Variants of an antibody Fv against a head decoration protein

The starting design is an antibody Fv modelled against a patch of strands and loops on a head decoration protein from Alphaproteobacteria. All structures and binding outcomes here are computed predictions, with no experimental measurement behind them.

Target: MGYLNDRILDLGLTVLTTEANRLDICHTEPATYAQATGTYSLGHKAGLSVGAPAARTPSGRKVTVAAFEDGTVTGTSTSSATDAEFWAITDTVNSRLLAAGPLTTAQYMTADNTFRIAAFDIWLAGLDG

Starting Fv: VH: QVQLQESGPGLVKPSETLSLTCTVSGFSINNHFYHWVRQAPGKGLEWLGVIDDDGHADYNTPFTSRLTISVDTSKNQFSLKLSSVTAADTAVYYCARSDSGALEHWGQGTLVTVSS VL: EIVLTQSPDFQSVTPKEKVTITCRASQSIESYLHWYQQKPDQSPKLLIKHATTLQSGIPSRFSGSGSGTDFTLTINSLEAEDAATYYCQQSFFYPYTFGQGTKLEIK

Binder residues are marked HC (heavy chain) or LC (light chain), and unmarked residues are the target's. Numbering runs sequentially along each chain, not by an antibody scheme.

The heavy chain covers A67 to D70 and reaches R116 and A119, while the third light-chain loop lies along K45 to S49. Each mutant is compared with the template it is made from, the best design so far.

1. HC S98G and HC S100D replace serines that respectively hydrogen-bond to E69 and rest on D70. The mutant is predicted to bind much worse, and no reliable pose emerges. Losing a hydroxyl and adding an acid beside two target carboxylates could both contribute.

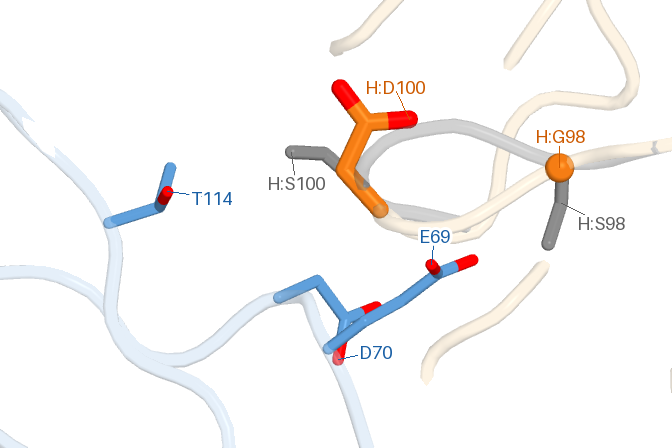
HC S98G and HC S100D laid onto the template's pose near E69, D70 and T114, with old side chains gray, new ones orange and target residues blue. In every panel, a dashed line is a polar contact in that particular model; the text follows the consensus of the predictions, so the two can differ.

2. HC D52E lengthens an acid that grazes A67 and R116, and HC D54L replaces one with no steady contact. Predicted binding is better, and this becomes the template. HC E52 brushes A67 and A119, HC L54 brushes A106 and A118, and HC N31 now rests on M109. Leucine may suit those alanines better than a charge does, though neither swap is tested alone.

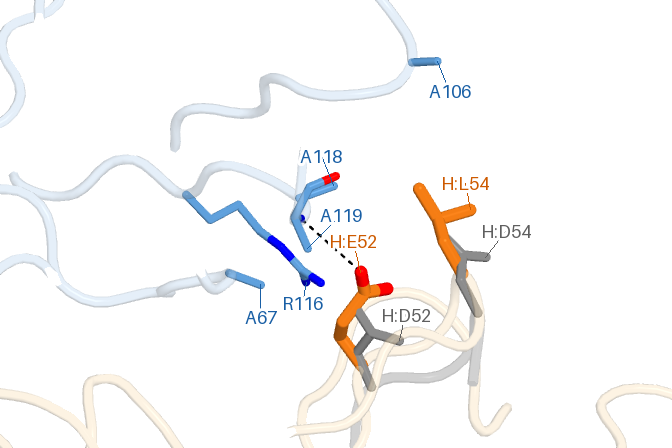
HC D52E and HC D54L with A67, A106, R116, A118 and A119.

3. HC H56W enlarges a ring lying against T64 and A119. This mutant is predicted to bind better and is carried forward. The tryptophan keeps A119 and trades T64 for A66 and A67, probably because a broad indole covers these small nonpolar side chains more fully.

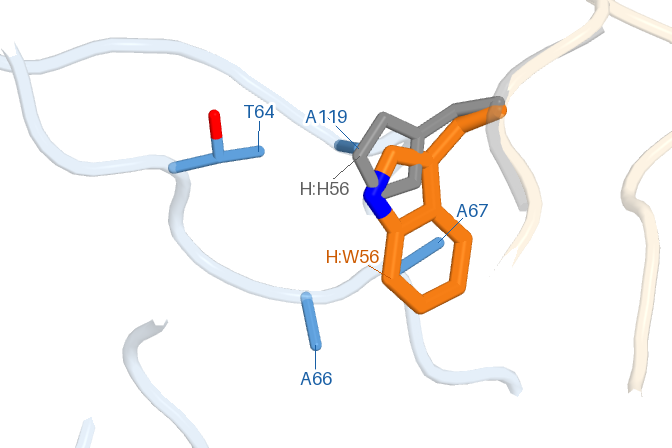
HC H56W among T64, A66, A67 and A119.

4. HC N31Y changes a residue resting on M109. With it comes LC F92I, where phenylalanine covers A46 and G47 and bonds through its backbone to K45. The pair is predicted to bind worse and is dropped. Those contacts all persist, and HC Y31 adds a backbone hydrogen bond to R116, so the contacts do not explain the decline.

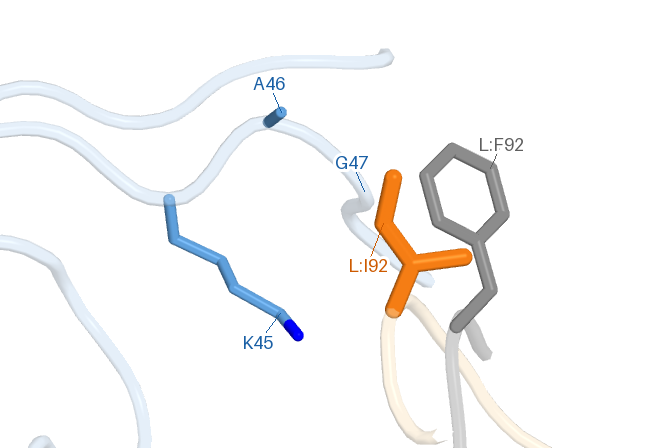
LC F92I beside K45, A46 and G47.

5. LC F92Y and LC F93T alter neighboring phenylalanines, the first along K45 to G47 and the second on G47. Predicted binding is about the same, so the template stays. LC Y92 keeps the old contacts and LC T93 hydrogen-bonds to the G47 backbone, but LC Y94 loses its backbone bond to S49. Gain and loss may cancel.

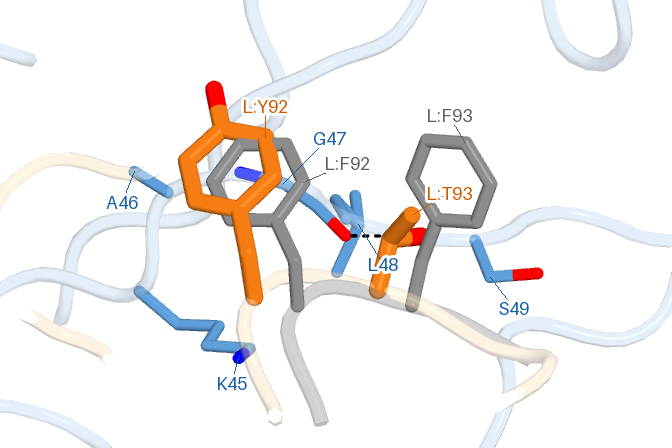
LC F92Y and LC F93T along K45 to S49.

6. HC D99E extends an acid already close to E69, while LC Y32D replaces a ring lying on D70. The mutant is predicted to bind far worse and cannot be placed with confidence. Crowding negative charge around this acidic loop is a plausible cause.

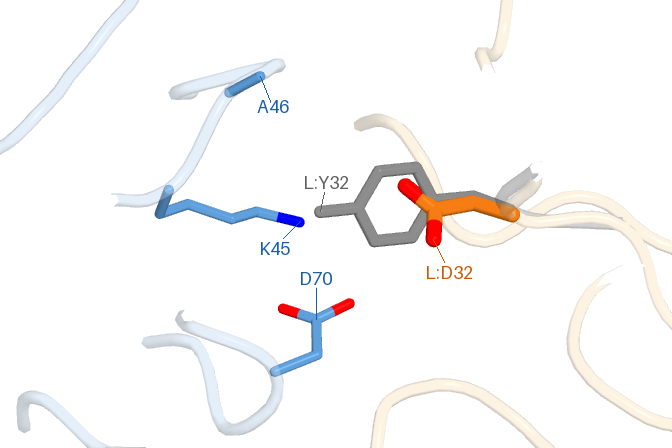
LC Y32D overlaid on the template's pose, with K45, A46 and D70.

7. HC L54W enlarges a residue skimming A106, R116 and A118, and HC S98Y replaces the serine bonded to E69. Binding is predicted to be much worse, with no dependable pose. Tyrosine may not fit where serine meets E69, although the tryptophan could also be responsible.

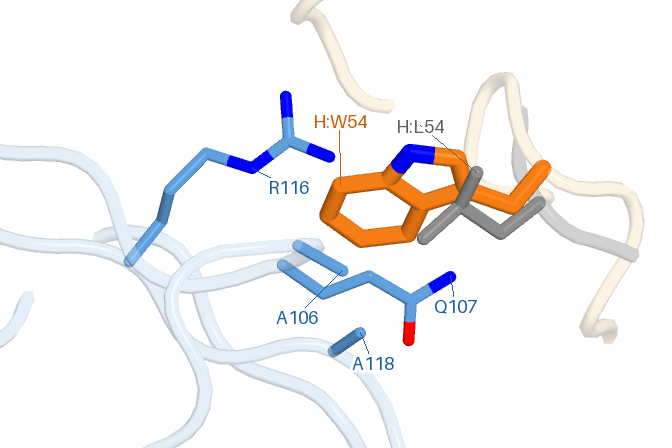
HC L54W near A106, Q107, R116 and A118.

8. HC F33K replaces the ring spanning A67, F68, E69 and R116, and HC G101K adds a side chain where the backbone bonds to E69. This pair is predicted to bind far worse, and its placement is uncertain. Any attraction to the acidic loop is presumably outweighed by lost packing or by crowding.

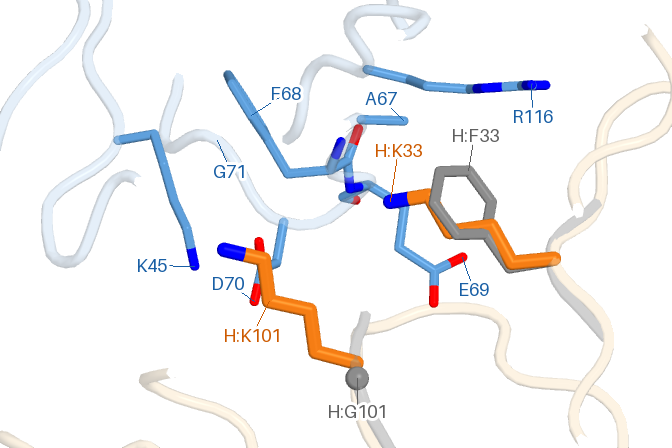
HC F33K and HC G101K superposed on the template's pose, with K45, A67 to G71 and R116.

9. HC E104A removes an acid with no lasting target contact, and LC F93T replaces the ring on G47. The mutant is predicted to bind better and takes over as template. LC T93 hydrogen-bonds to the G47 backbone and S49, LC Y32 bonds to the D70 backbone and T72, and HC D99 no longer sits close to E69. Since the threonine brings no net gain in mutant 5, reduced negative charge may matter too, but the effects are not separated.

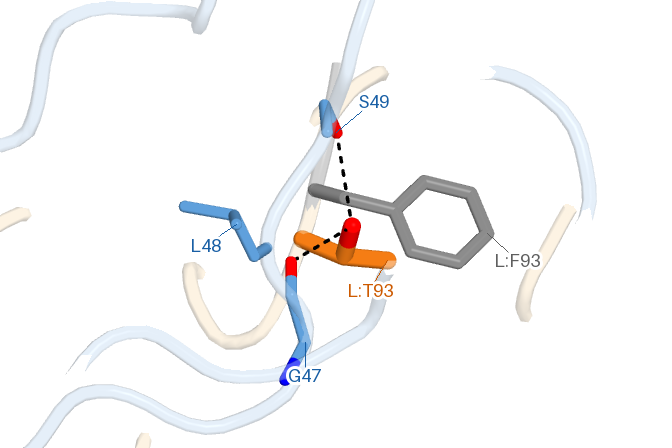
LC F93T beside G47, L48 and S49.

10. HC W56M replaces the indole over A66, A67 and A119, and LC T93L removes the hydroxyl bonded to G47 and S49. The prediction is for much worse binding. Methionine holds only A119, leucine lies along G47 to S49 without hydrogen bonds, and HC E52 lets go of A118 and A119. Lost coverage and lost polar bonds probably add up.

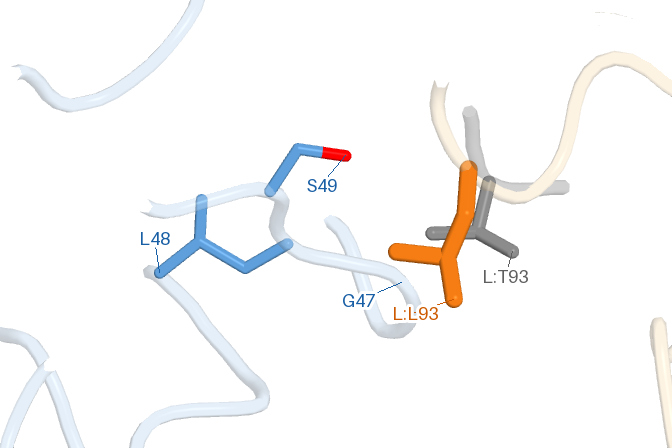
LC T93L with G47, L48 and S49.

11. HC W56M, at the same alanine patch, now accompanies HC S98K, at the serine bonded to E69. The mutant is predicted to bind far worse and finds no convincing pose. Lysine could in principle pair with glutamate but may be too long here, and the missing indole confounds the reading.

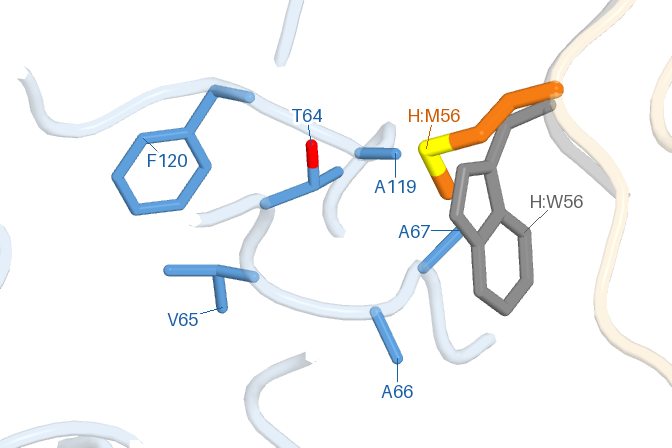
HC W56M laid onto the template's pose, with T64 to A67, A119 and F120.

12. LC S91G and LC F92L change residues whose backbones bond to K45, the second also covering A46 and G47. Predicted binding is worse, and the template stands. Leucine preserves the phenylalanine's contacts, but glycine only grazes K45 and D70. HC E52 also loses A118 and A119, and LC Y32 loses T72. A looser loop or the missing aromatic ring could account for this.

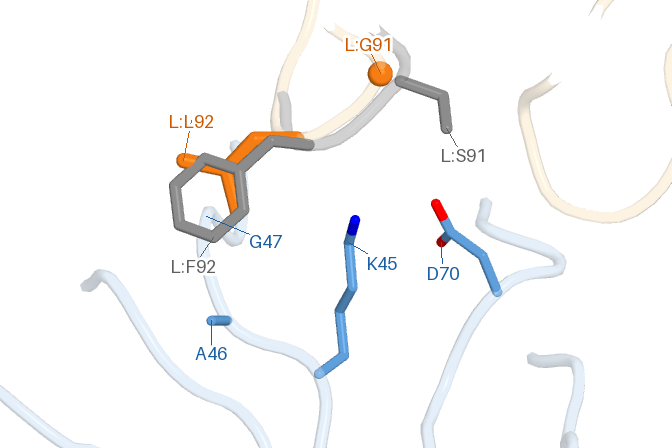
LC S91G and LC F92L near K45, A46, G47 and D70.

13. HC E52D shortens a glutamate that, in this template, forms a salt bridge with R116, rests on A118 and bonds to the A119 backbone. HC S100Y enlarges a serine that skims E69, D70 and T114. The mutant is predicted to bind better and becomes the template. HC Y100 lies against D70 and T114 and bonds through its backbone to E69, whereas HC D52 merely brushes A67 and LC Y32 loses T72. The tyrosine's packing may outweigh those losses, though no mutant isolates it.

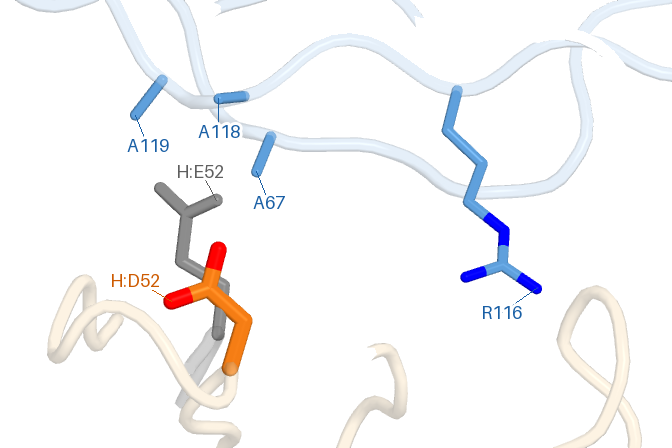
HC E52D with A67, R116, A118 and A119.

14. HC S28T alters a residue with no steady contact, and LC Y32D replaces the tyrosine that rests on D70 and bonds to its backbone. Predicted binding is essentially unchanged, and neither swap is kept. LC D32 sits near the like-charged D70, so the contacts leave this tolerance unexplained. It casts suspicion on HC D99E in mutant 6, although the templates differ.

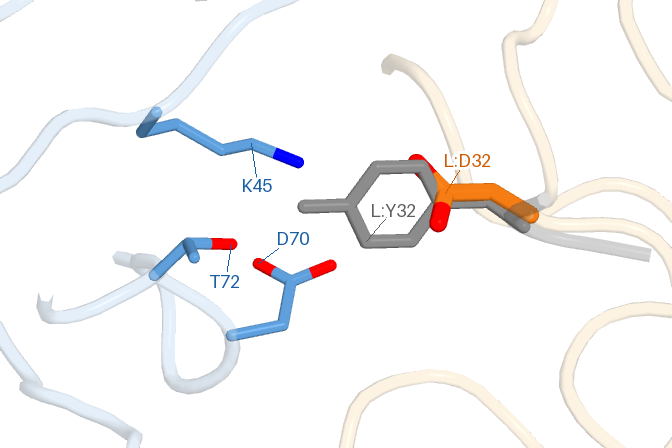
LC Y32D near K45, D70 and T72.

15. HC F33I replaces the ring on A67, F68 and E69, and LC T93S trims the threonine bonded to G47. This mutant is predicted to bind much worse. Isoleucine touches the same residues, but serine only grazes G47 and S49. LC Y32 loses its bond to D70, while LC Y94 regains one to S49. A flat ring may fit better than a branched chain, or threonine's methyl may help orient its hydroxyl.

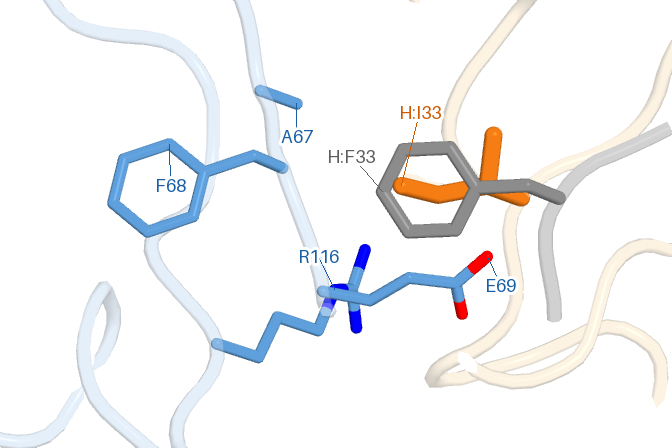
HC F33I with A67, F68, E69 and R116.

16. HC S28T, at the serine with no regular partner, comes with HC D58P, at an aspartate lightly touching S49. Binding is predicted to be worse, so the template is retained. Neither new residue makes steady contact, although LC T93 regains its bond to S49. Because HC S28T also appears in the neutral mutant 14, proline's backbone constraint is the likelier cause.

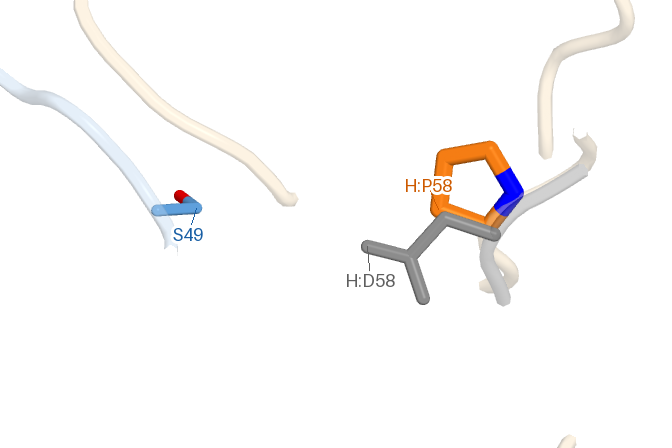
HC D58P and S49.

The best design overall is mutant 13, which is predicted to bind far better than the start and has a confidently modelled interface. It carries HC D54L, HC H56W, HC S100Y, HC E104A and LC F93T, with HC position 52 back at aspartate.

Final Fv: VH: QVQLQESGPGLVKPSETLSLTCTVSGFSINNHFYHWVRQAPGKGLEWLGVIDDLGWADYNTPFTSRLTISVDTSKNQFSLKLSSVTAADTAVYYCARSDYGALAHWGQGTLVTVSS VL: EIVLTQSPDFQSVTPKEKVTITCRASQSIESYLHWYQQKPDQSPKLLIKHATTLQSGIPSRFSGSGSGTDFTLTINSLEAEDAATYYCQQSFTYPYTFGQGTKLEIK

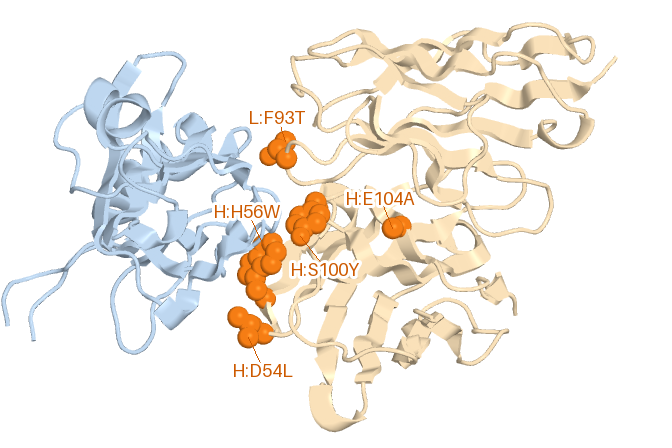
The final complex, with the target pale blue, the binder pale orange and side chains that differ from the start as orange spheres.

Against this target, the predictions favor aromatic rings over small side chains and backbone, with compact polar residues supplying hydrogen bonds. The clearest case, and the only swap tested alone, is HC W56 on A66, A67 and A119. Paired swaps also point toward HC F33 on A67 to E69, HC Y100 on D70 and T114, and phenylalanine or tyrosine at LC 92 over A46 and G47.

Around E69 the favored designs keep the small HC S98 and HC G101, and along K45 to G47 they have LC S91 and LC T93. HC N31 at R116, LC Y94 at S49, A66 and A67, and the apparently more tolerant LC Y32 at D70 complete the interface. The predictions argue against aliphatic replacements for the rings at HC 33, HC 56 and LC 92, against lysines around E69 and against proline at HC 58. They also disfavor every mutant that replaces HC S98 or that adds or lengthens an acid in the third heavy-chain loop, facing E69 and D70.